Side-chain edits in a minibinder against an HTH cro/C1-type domain-containing protein

The target is an HTH cro/C1-type domain-containing protein.

Target sequence: MSKAKAKTYKSEALAAVHEMIEGLHDAGSIDKRTMREFDEACLAPAPVLAPEEIRAIREAEHVSQPVFARYLNVSKNLVSDWERGAKKPGGPALRLLSIIQRNGLDAVA

Starting binder sequence: MKTASEALKELFEEAKKNNSPDKVEVLRLIYILLRRVDPGKDAEIFEKGADKLDSVEDKSKDVAEVIREILKQ

Folding the sequences together gives this model.
């Protein structure tokens, strides 16, 4: 899974460009700064999720906050804080939430 | 190369005129690569990239042609 991570691209053409840059990086022809520039240009950004959108993701899966928290490996209090807007999910949690939104809770099980 | 650079500039201006923002971004990124990498040194990677761009819907076939033209030099 980690070695063959699925990536989401802004377009099919940009996916092709990104594959080129990955090959060039592995060959030692470009540095990490250039790789990061192409990641930003080609990869789809993580979505911004409003508190009500996070709640909708969980409710669409028909699970409670504590159960949802277990799938995300976070505390139930943190899920509650996200849903009422007291805290924002960090980058890794935001990515998991967007995966669940698109593919369902089973994608993270 | 000036010939490759001129071909990319023409495609870039055409893409802007046709309001093709995805193609504009592709062409911008290829231009950056040509400034930072010698395509002849990594010809196989560029050839595979051209092949993949050629397989994307019609918007990218002319980009693939420019890459292949660069590799002939």
């Amino acid at each position: 899974m980690s070695k063959a991570k699925a990536k989401t691209y802004k377009s099919e053409a940009l996916a092709a460009v990104h594959e080129m840059i990955e090959g060039l990086h592995d060959a030692g022809s470009i540095d990490k700064r250039t790789m990061r520039e192409f990641d930003e240009a080609c990869l789809a950004p993580a979505p911004v999720l409003a508190p009500e959108e996070i709640r909708a993701i969980r409710e669409a899966e028909h699970v409670s906050q504590p159960v949802f928290a277990r799938y995300l490996n976070v505390s139930k209090n943190l899920v509650s804080d996200w849903e009422r807007g007291a805290k924002k999910p960090g980058g890794p949690a935001l990515r998991l939430l967007s995966i669940i939104q698109r593919n369902g809770l089973d994608a993270v099980a | 190369m000036k010939t490759a650079s001129e071909a990319l500039k023409e495609l870039f201006e055409e893409a802007k005129k046709n309001n093709s923002p995805d193609k504009v971004e592709v062409l911008r990124l290829i231009y950056i690569l040509l400034r930072r990498v010698d395509p002849g040194k990594d010809a196989e990677i560029f050839e595979k990239g051209a092949d993949k761009l050629d397989s994307v819907e019609d918007k990218s076939k002319d980009v693939a042609e420019v890459i292949r033209e660069i590799l002939k030099q």

All structures and binding outcomes described here are computed predictions, and none has been measured.

The first mutant of the starting binder, which serves as the template, combines Leu29→Met and Asp42→Glu. Leu29, in helix 2, rests against target Val17, Phe38 and Ala41, while Asp42, in a loop, touches target Leu24 and hydrogen-bonds to Ser29. The predicted call is worse, so the template stays. Both longer side chains keep their partners, but binder Ile30 loses target Met20. The packing may be disturbed, though neither edit can be singled out.

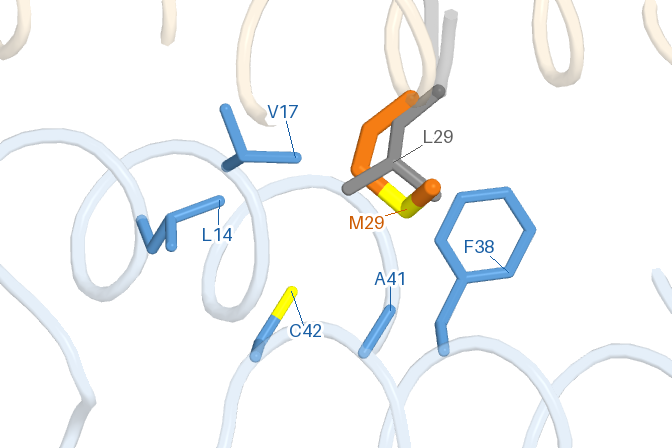
Leu29→Met near target Val17, Phe38 and Ala41, with the old side chain gray, the new one orange and target residues blue. These views use one predicted model apiece and draw its polar contacts as dashes; some don't hold up in repeat predictions, and the text doesn't count them.

Val37→Ser and Leu53→Arg alter a loop residue lying against target Leu24 and a helix 3 residue covering target Ala13 and Ala16. When the pair is modeled, the complex is greatly destabilized. No reliable binding arrangement emerges, so the new contacts are unknown. Both edits put polar groups against nonpolar surface, and either could be responsible.

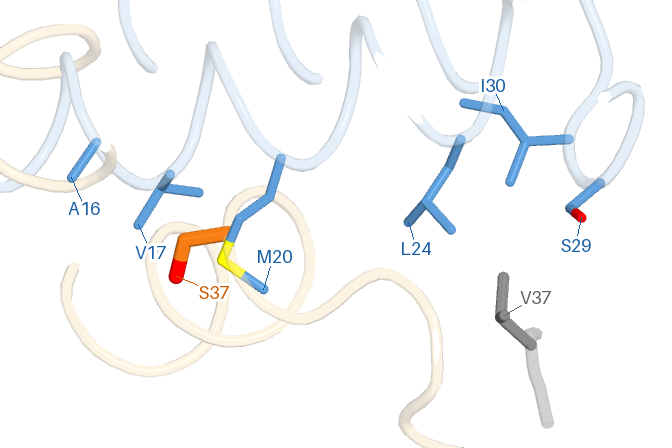
Val37→Ser laid onto the template's pose, near target Leu24, Ser29 and Ile30.

Glu25→Arg reverses the charge of a helix 2 residue that leans on target Leu14. This mutant is predicted to bind far less avidly than the template. Its position on the target is too uncertain to interpret, and the original contact does not explain so large a loss.

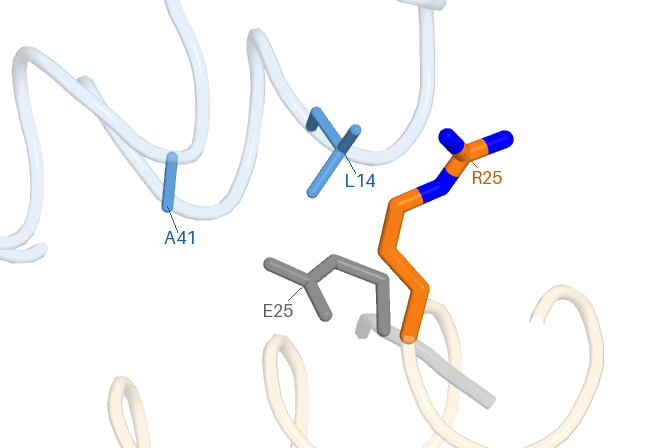
Glu25→Arg laid onto the template's pose, beside target Leu14 and Ala41.

Lys9→Arg, in helix 1, is paired with Ser60→Tyr, in helix 4. Lys9 has no lasting contact with the target, and Ser60 only grazes target Ala13. The computed verdict is better, and this mutant becomes the template. Arg9 makes no lasting contact either, whereas Tyr60 settles against Ala13. Meanwhile, binder Glu25 and Val26 loosen their hold on target Leu14, and Val26 also on Ala13. An aromatic ring covering a small, exposed alanine is a plausible source of the gain, although the edits are not tested separately.

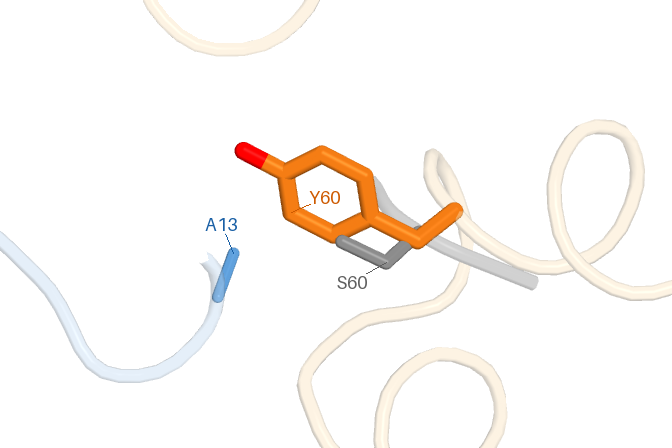
Ser60→Tyr beside target Ala13.

Leu33→Arg replaces a helix 2 side chain seated against target Leu24 and Phe38. In the model, the complex is severely destabilized. The arginine leaves both partners and touches target Ile30 instead, while binder Ile30 and Ile32 lose target Met20 and Phe38, respectively. A charged group is costly to remove from water, and this hydrophobic patch probably offers nothing in return.

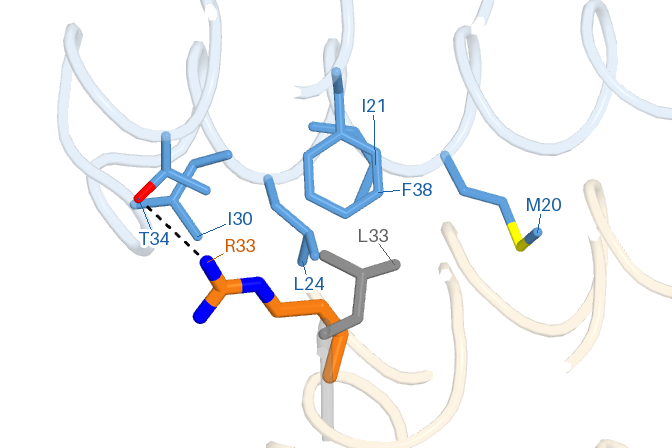
Leu33→Arg among target Met20, Ile21, Leu24, Ile30 and Phe38.

Asp42→Leu and Gly49→Met are made together. Asp42 touches target Leu24 and hydrogen-bonds to Ser29, and Gly49, in helix 3, just brushes target Met20. The mutant is expected to bind less avidly than the template. Leu42 cannot form the side-chain hydrogen bond and makes no stable contact. Met49 reaches target Val17 and Met20, but binder Ile30, Leu33 and Ile45 lose target Met20, Leu24 and Gly23, respectively. The missing bond, crowding by the methionine, or both may outweigh the added contacts.

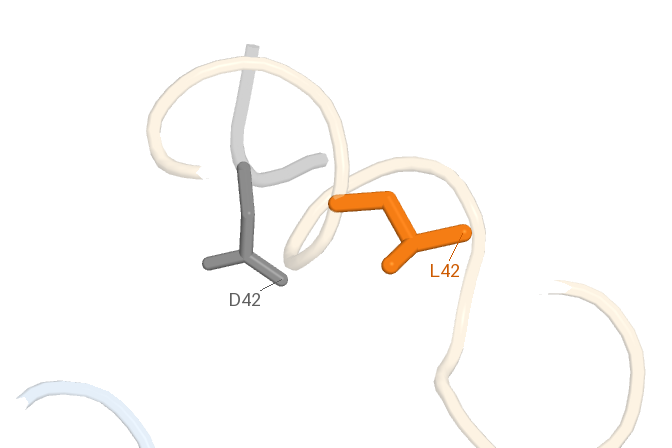
Asp42→Leu with the old binder laid onto the new pose, where no target residue is near enough to be drawn.

Leu33→Met changes the residue facing target Leu24 and Phe38 to an unbranched one. The prediction is better binding, and the edit joins Arg9 and Tyr60 in the template. Met33 keeps both partners and also reaches target Met20 and Ile21. Its long, flexible, nonpolar side chain appears to fill the space between these residues more completely than leucine does. A like-charge approach between binder Arg36 and target Arg33 also disappears.

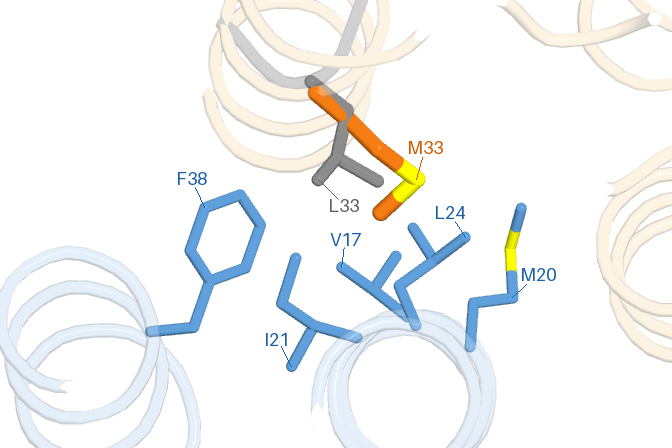
Leu33→Met among target Val17, Met20, Ile21, Leu24 and Phe38.

Met33→Phe and Leu53→Phe introduce rings at two sites. Met33 contacts target Met20, Ile21, Leu24 and Phe38, and Leu53 contacts target Ala13 and Ala16. When they are modeled together, the complex is destabilized. Phe33 retains the methionine's partners, Phe53 trades Ala13 for Val17, and binder Ile30 loses target Met20. A rigid ring may touch the same residues yet fit them less well, but this mutant alone cannot show which site suffers.

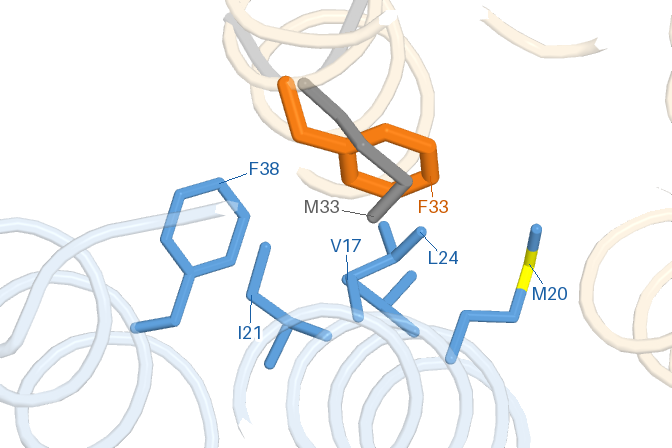
Met33→Phe among target Met20, Ile21, Leu24 and Phe38.

Leu29→Tyr enlarges the residue that sits against target Val17, Phe38 and Ala41. The mutant should, by prediction, bind less avidly than the template. Tyr29 keeps Phe38 and Ala41 but gives up Val17. This suggests that the compact, branched leucine matches a shape that a flat ring with a polar tip cannot follow.

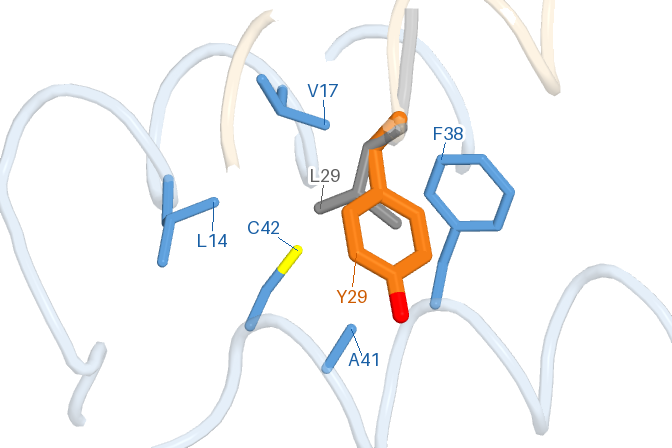
Leu29→Tyr near target Val17, Phe38 and Ala41.

Thr3→Ser alters a loop residue with no regular target contact, and the accompanying Val56→Leu alters a helix 3 residue touching target Glu12 and Ala13. The predicted call is no real difference, and neither edit is kept. Ser3 remains uninvolved and Leu56 has the same partners as valine, so its extra carbon seems to find little more to cover.

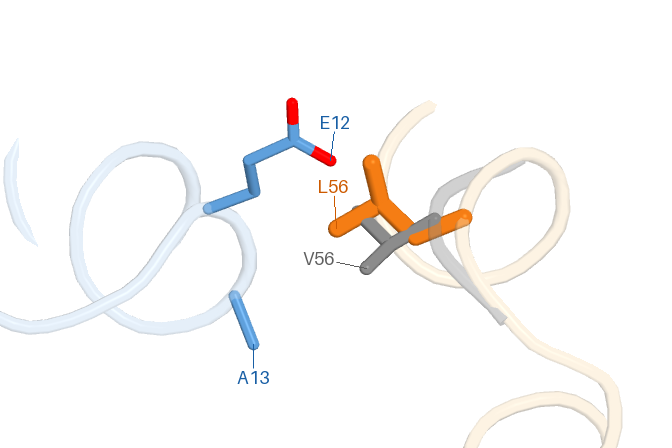
Val56→Leu beside target Glu12 and Ala13.

Leu53→Phe is now made alone, at the position over target Ala13 and Ala16. The modeled complex is essentially unaffected, and leucine is retained. The ring again exchanges Ala13 for Val17, while binder Val26 gains target Leu14 and binder Ile30 loses target Met20. These shifts apparently balance. They also point to Met33→Phe, alone or in combination, as the likelier cause of the loss when both rings are present.

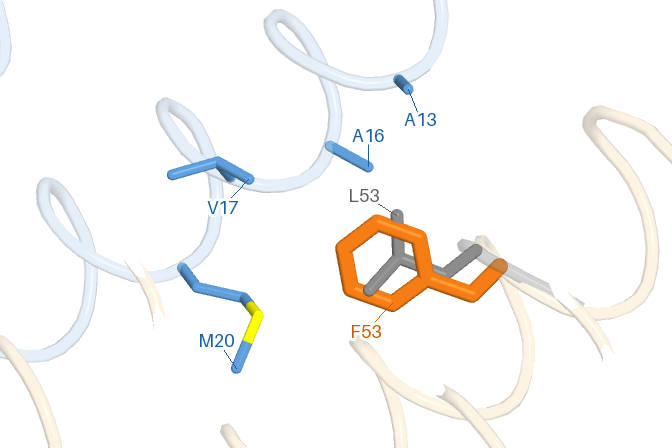
Leu53→Phe near target Ala13, Ala16, Val17 and Met20.

Glu25→Lys reverses the charge of a residue that, in the current template, only skims target Leu14 and Ala41. This mutant is expected to bind about as avidly as the template and is not adopted. Lys25 lies against both residues and hydrogen-bonds to the Ala41 backbone, but also approaches the positive charge of target Lys10, which may cancel the benefit. Positive charge alone therefore seems insufficient to explain the arginine result here, although that edit was made in an earlier template.

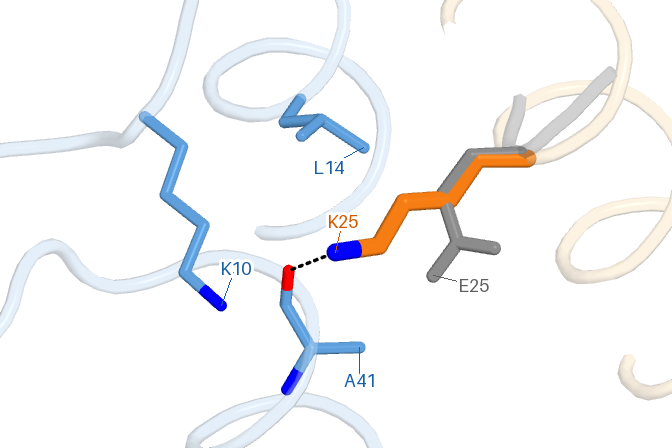
Glu25→Lys near target Lys10, Leu14 and Ala41.

Ile45→Val shortens a helix 3 side chain that meets target Met20, Gly23 and Leu24. The computed verdict is about the same, and isoleucine stays. Valine reaches the same residues, suggesting that the extra carbon is dispensable. Binder Arg36 comes close to target Arg33 again without evident cost, so relief of that repulsion is probably not the main benefit of Met33.

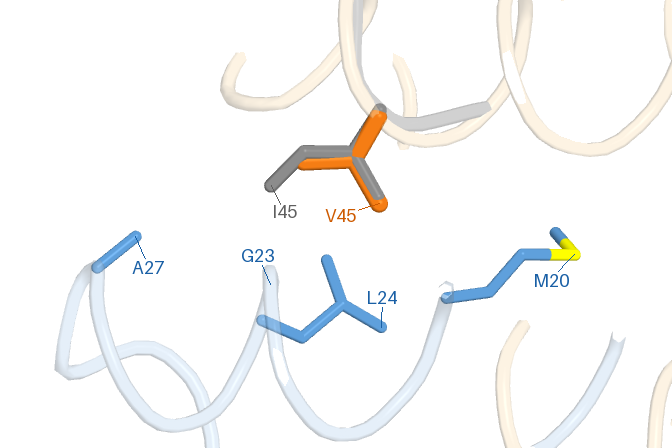
Ile45→Val beside target Met20, Gly23, Leu24 and Ala27.

Arg36→Lys and Val37→Tyr change neighbors at the end of helix 2. Arg36 hydrogen-bonds to target Thr34 and forms a salt bridge with Glu37, while Val37 nestles against target Leu24 and Ser29. Modeling the pair gives a less stable complex. Lys36 loses both polar interactions and touches target Ile30, and Tyr37 holds no consistent contact. The ring may be too large for the valine's place, but the two effects are confounded here.

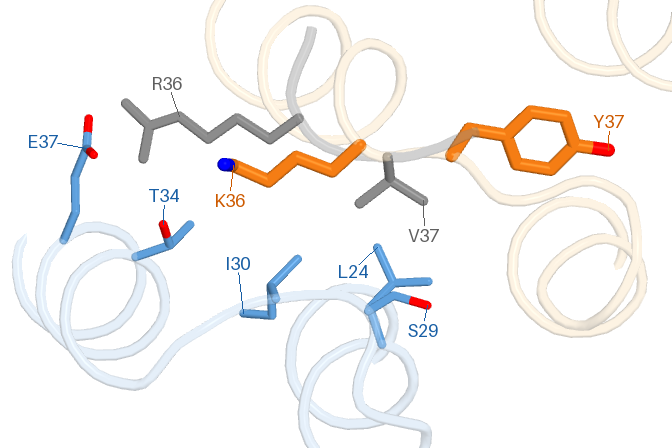
Arg36→Lys and Val37→Tyr near target Leu24, Ser29, Ile30, Thr34 and Glu37.

Met33→Glu places an acid at the position enclosed by target Met20, Ile21, Leu24 and Phe38. The mutant is predicted to bind much less avidly than the template. Glu33 keeps only Ile21 and Phe38. The disruption spreads, as binder Arg36 loses its bonds to target Thr34 and Glu37, and binder Val37 leaves target Leu24. Taken with the arginine mutant, this suggests that the patch rejects charge of either sign.

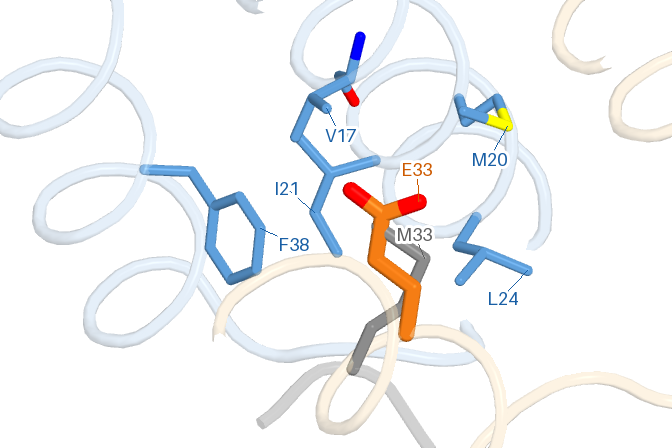
Met33→Glu among target Met20, Ile21, Leu24 and Phe38.

Asp22→Glu lengthens a helix 2 residue that has no persistent target contact in the template. The predicted call is no appreciable change, and the edit is set aside. Glu22 hydrogen-bonds to target Ser11, as Asp22 does in the starting design, and binder Val26 regains target Leu14. A hydrogen bond at the rim of an interface competes with water, which may be why this one adds so little.

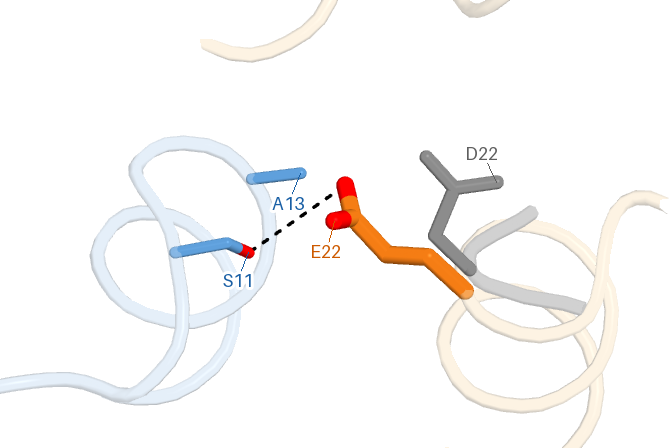
Asp22→Glu near target Ser11 and Ala13.

Arg36→Lys is next made by itself, replacing the partner of target Thr34 and Glu37. When it is modeled, the complex is about as stable as before, and arginine is kept. Lys36 touches Thr34 but forms neither the hydrogen bond nor the salt bridge. Those interactions thus appear to contribute little, making Val37→Tyr the more probable liability in the earlier pairing.

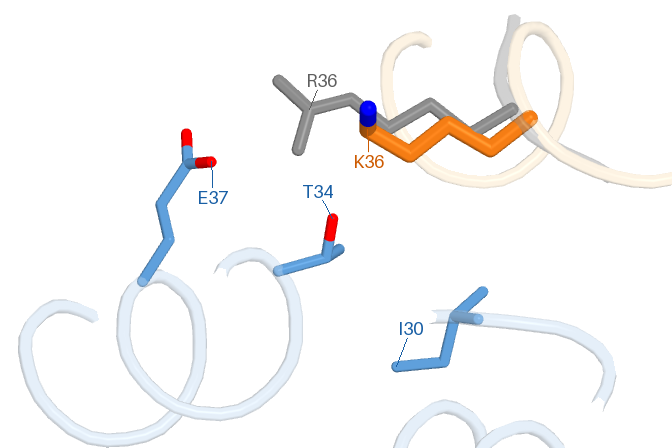
Arg36→Lys near target Ile30, Thr34 and Glu37.

Val26→Ile and Gly49→Met enlarge two lightly engaged residues. Val26, in helix 2, grazes target Ala13, Leu14 and Val17, and Gly49 grazes target Met20. This mutant is expected to bind less avidly than the template. Ile26 presses more firmly on its partners and Met49 reaches Val17 and Met20, yet binder Ile30 loses Met20. Both mutants carrying Met49 show that loss and fare worse, which hints at crowding, although Gly49→Met is never tested alone.

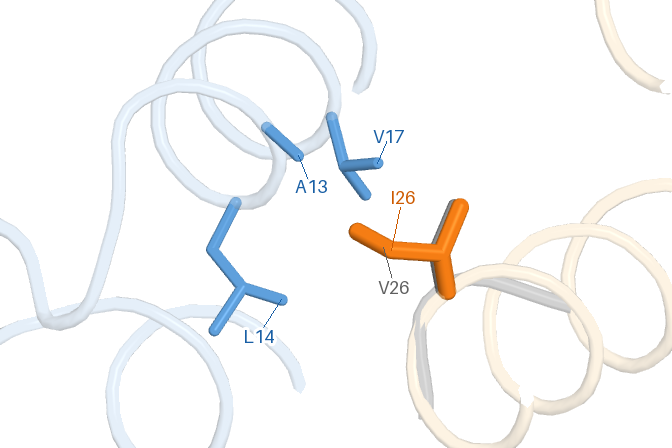
Val26→Ile beside target Ala13, Leu14 and Val17.

Asp42→His exchanges the loop residue that touches target Leu24 and hydrogen-bonds to Ser29. The computed verdict is much the same, so the template stands. His42 preserves the hydrogen bond and lies against both residues. The position evidently does not need a negative charge when another polar group can meet the serine.

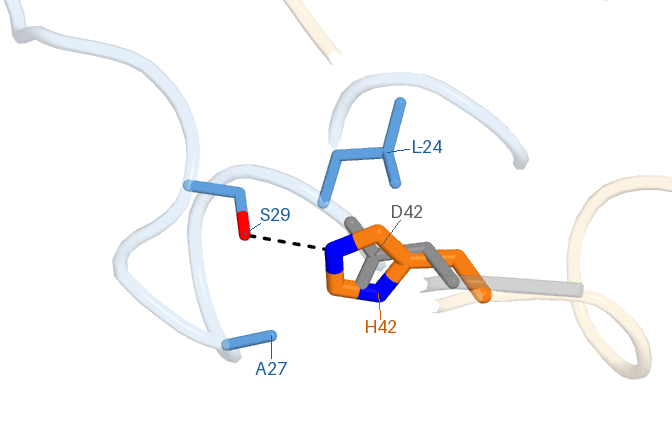
Asp42→His near target Leu24, Ala27 and Ser29.

The best design overall carries Lys9→Arg, Leu33→Met and Ser60→Tyr. It is predicted to bind far better than the starting binder, and its interface is modeled with confidence.

Final binder sequence: MKTASEALRELFEEAKKNNSPDKVEVLRLIYIMLRRVDPGKDAEIFEKGADKLDSVEDKYKDVAEVIREILKQ

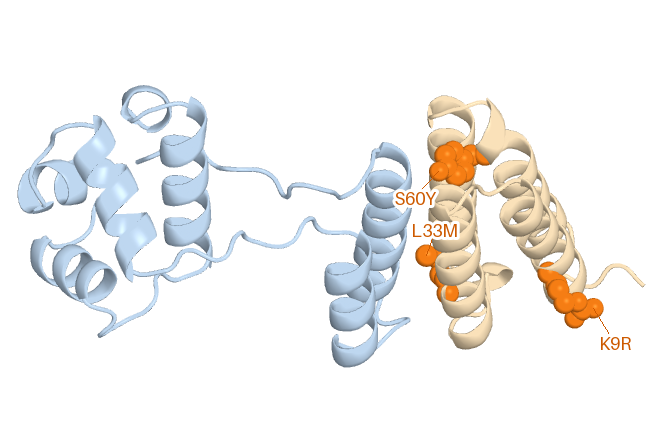
The final complex, with the target pale blue, the binder pale orange and the side chains that differ from the start as orange spheres.

The predictions favor a binder that covers the target's hydrophobic helical surface with closely fitting nonpolar side chains. Position 33 is the clearest case, where flexible methionine is preferred against target Met20, Ile21, Leu24 and Phe38. Leucine at 29 suits target Val17, Phe38 and Ala41. Binder Ile30, Ile32, Val37, Ile45 and Phe46 complete the cover over target Met20, Leu24 and Phe38, with valine also acceptable at 45. Toward target Ala13 and Ala16, position 53 accepts leucine or phenylalanine and 56 accepts valine or leucine. Tyrosine at 60 is favored, with the caveat that it arrives together with Arg9.

The polar rim appears more permissive. Aspartate or histidine at 42 can bond to target Ser29, and arginine or lysine serves at 36. Binder Lys52 forms a salt bridge with target Glu19, though its value is untested. Added hydrogen bonds from 22 or 25 bring no clear predicted gain.

The predictions weigh most clearly against charge at 33, arginine at 25 and tyrosine at 29. On the weaker evidence of paired edits, they also disfavor rings at 33 and 37, methionine at 49, the combination of Met29 with Glu42, and polar residues at 37 and 53 together. In these models, added bulk is no guarantee of better binding, and it is best placed where it covers more of the target without displacing neighboring contacts.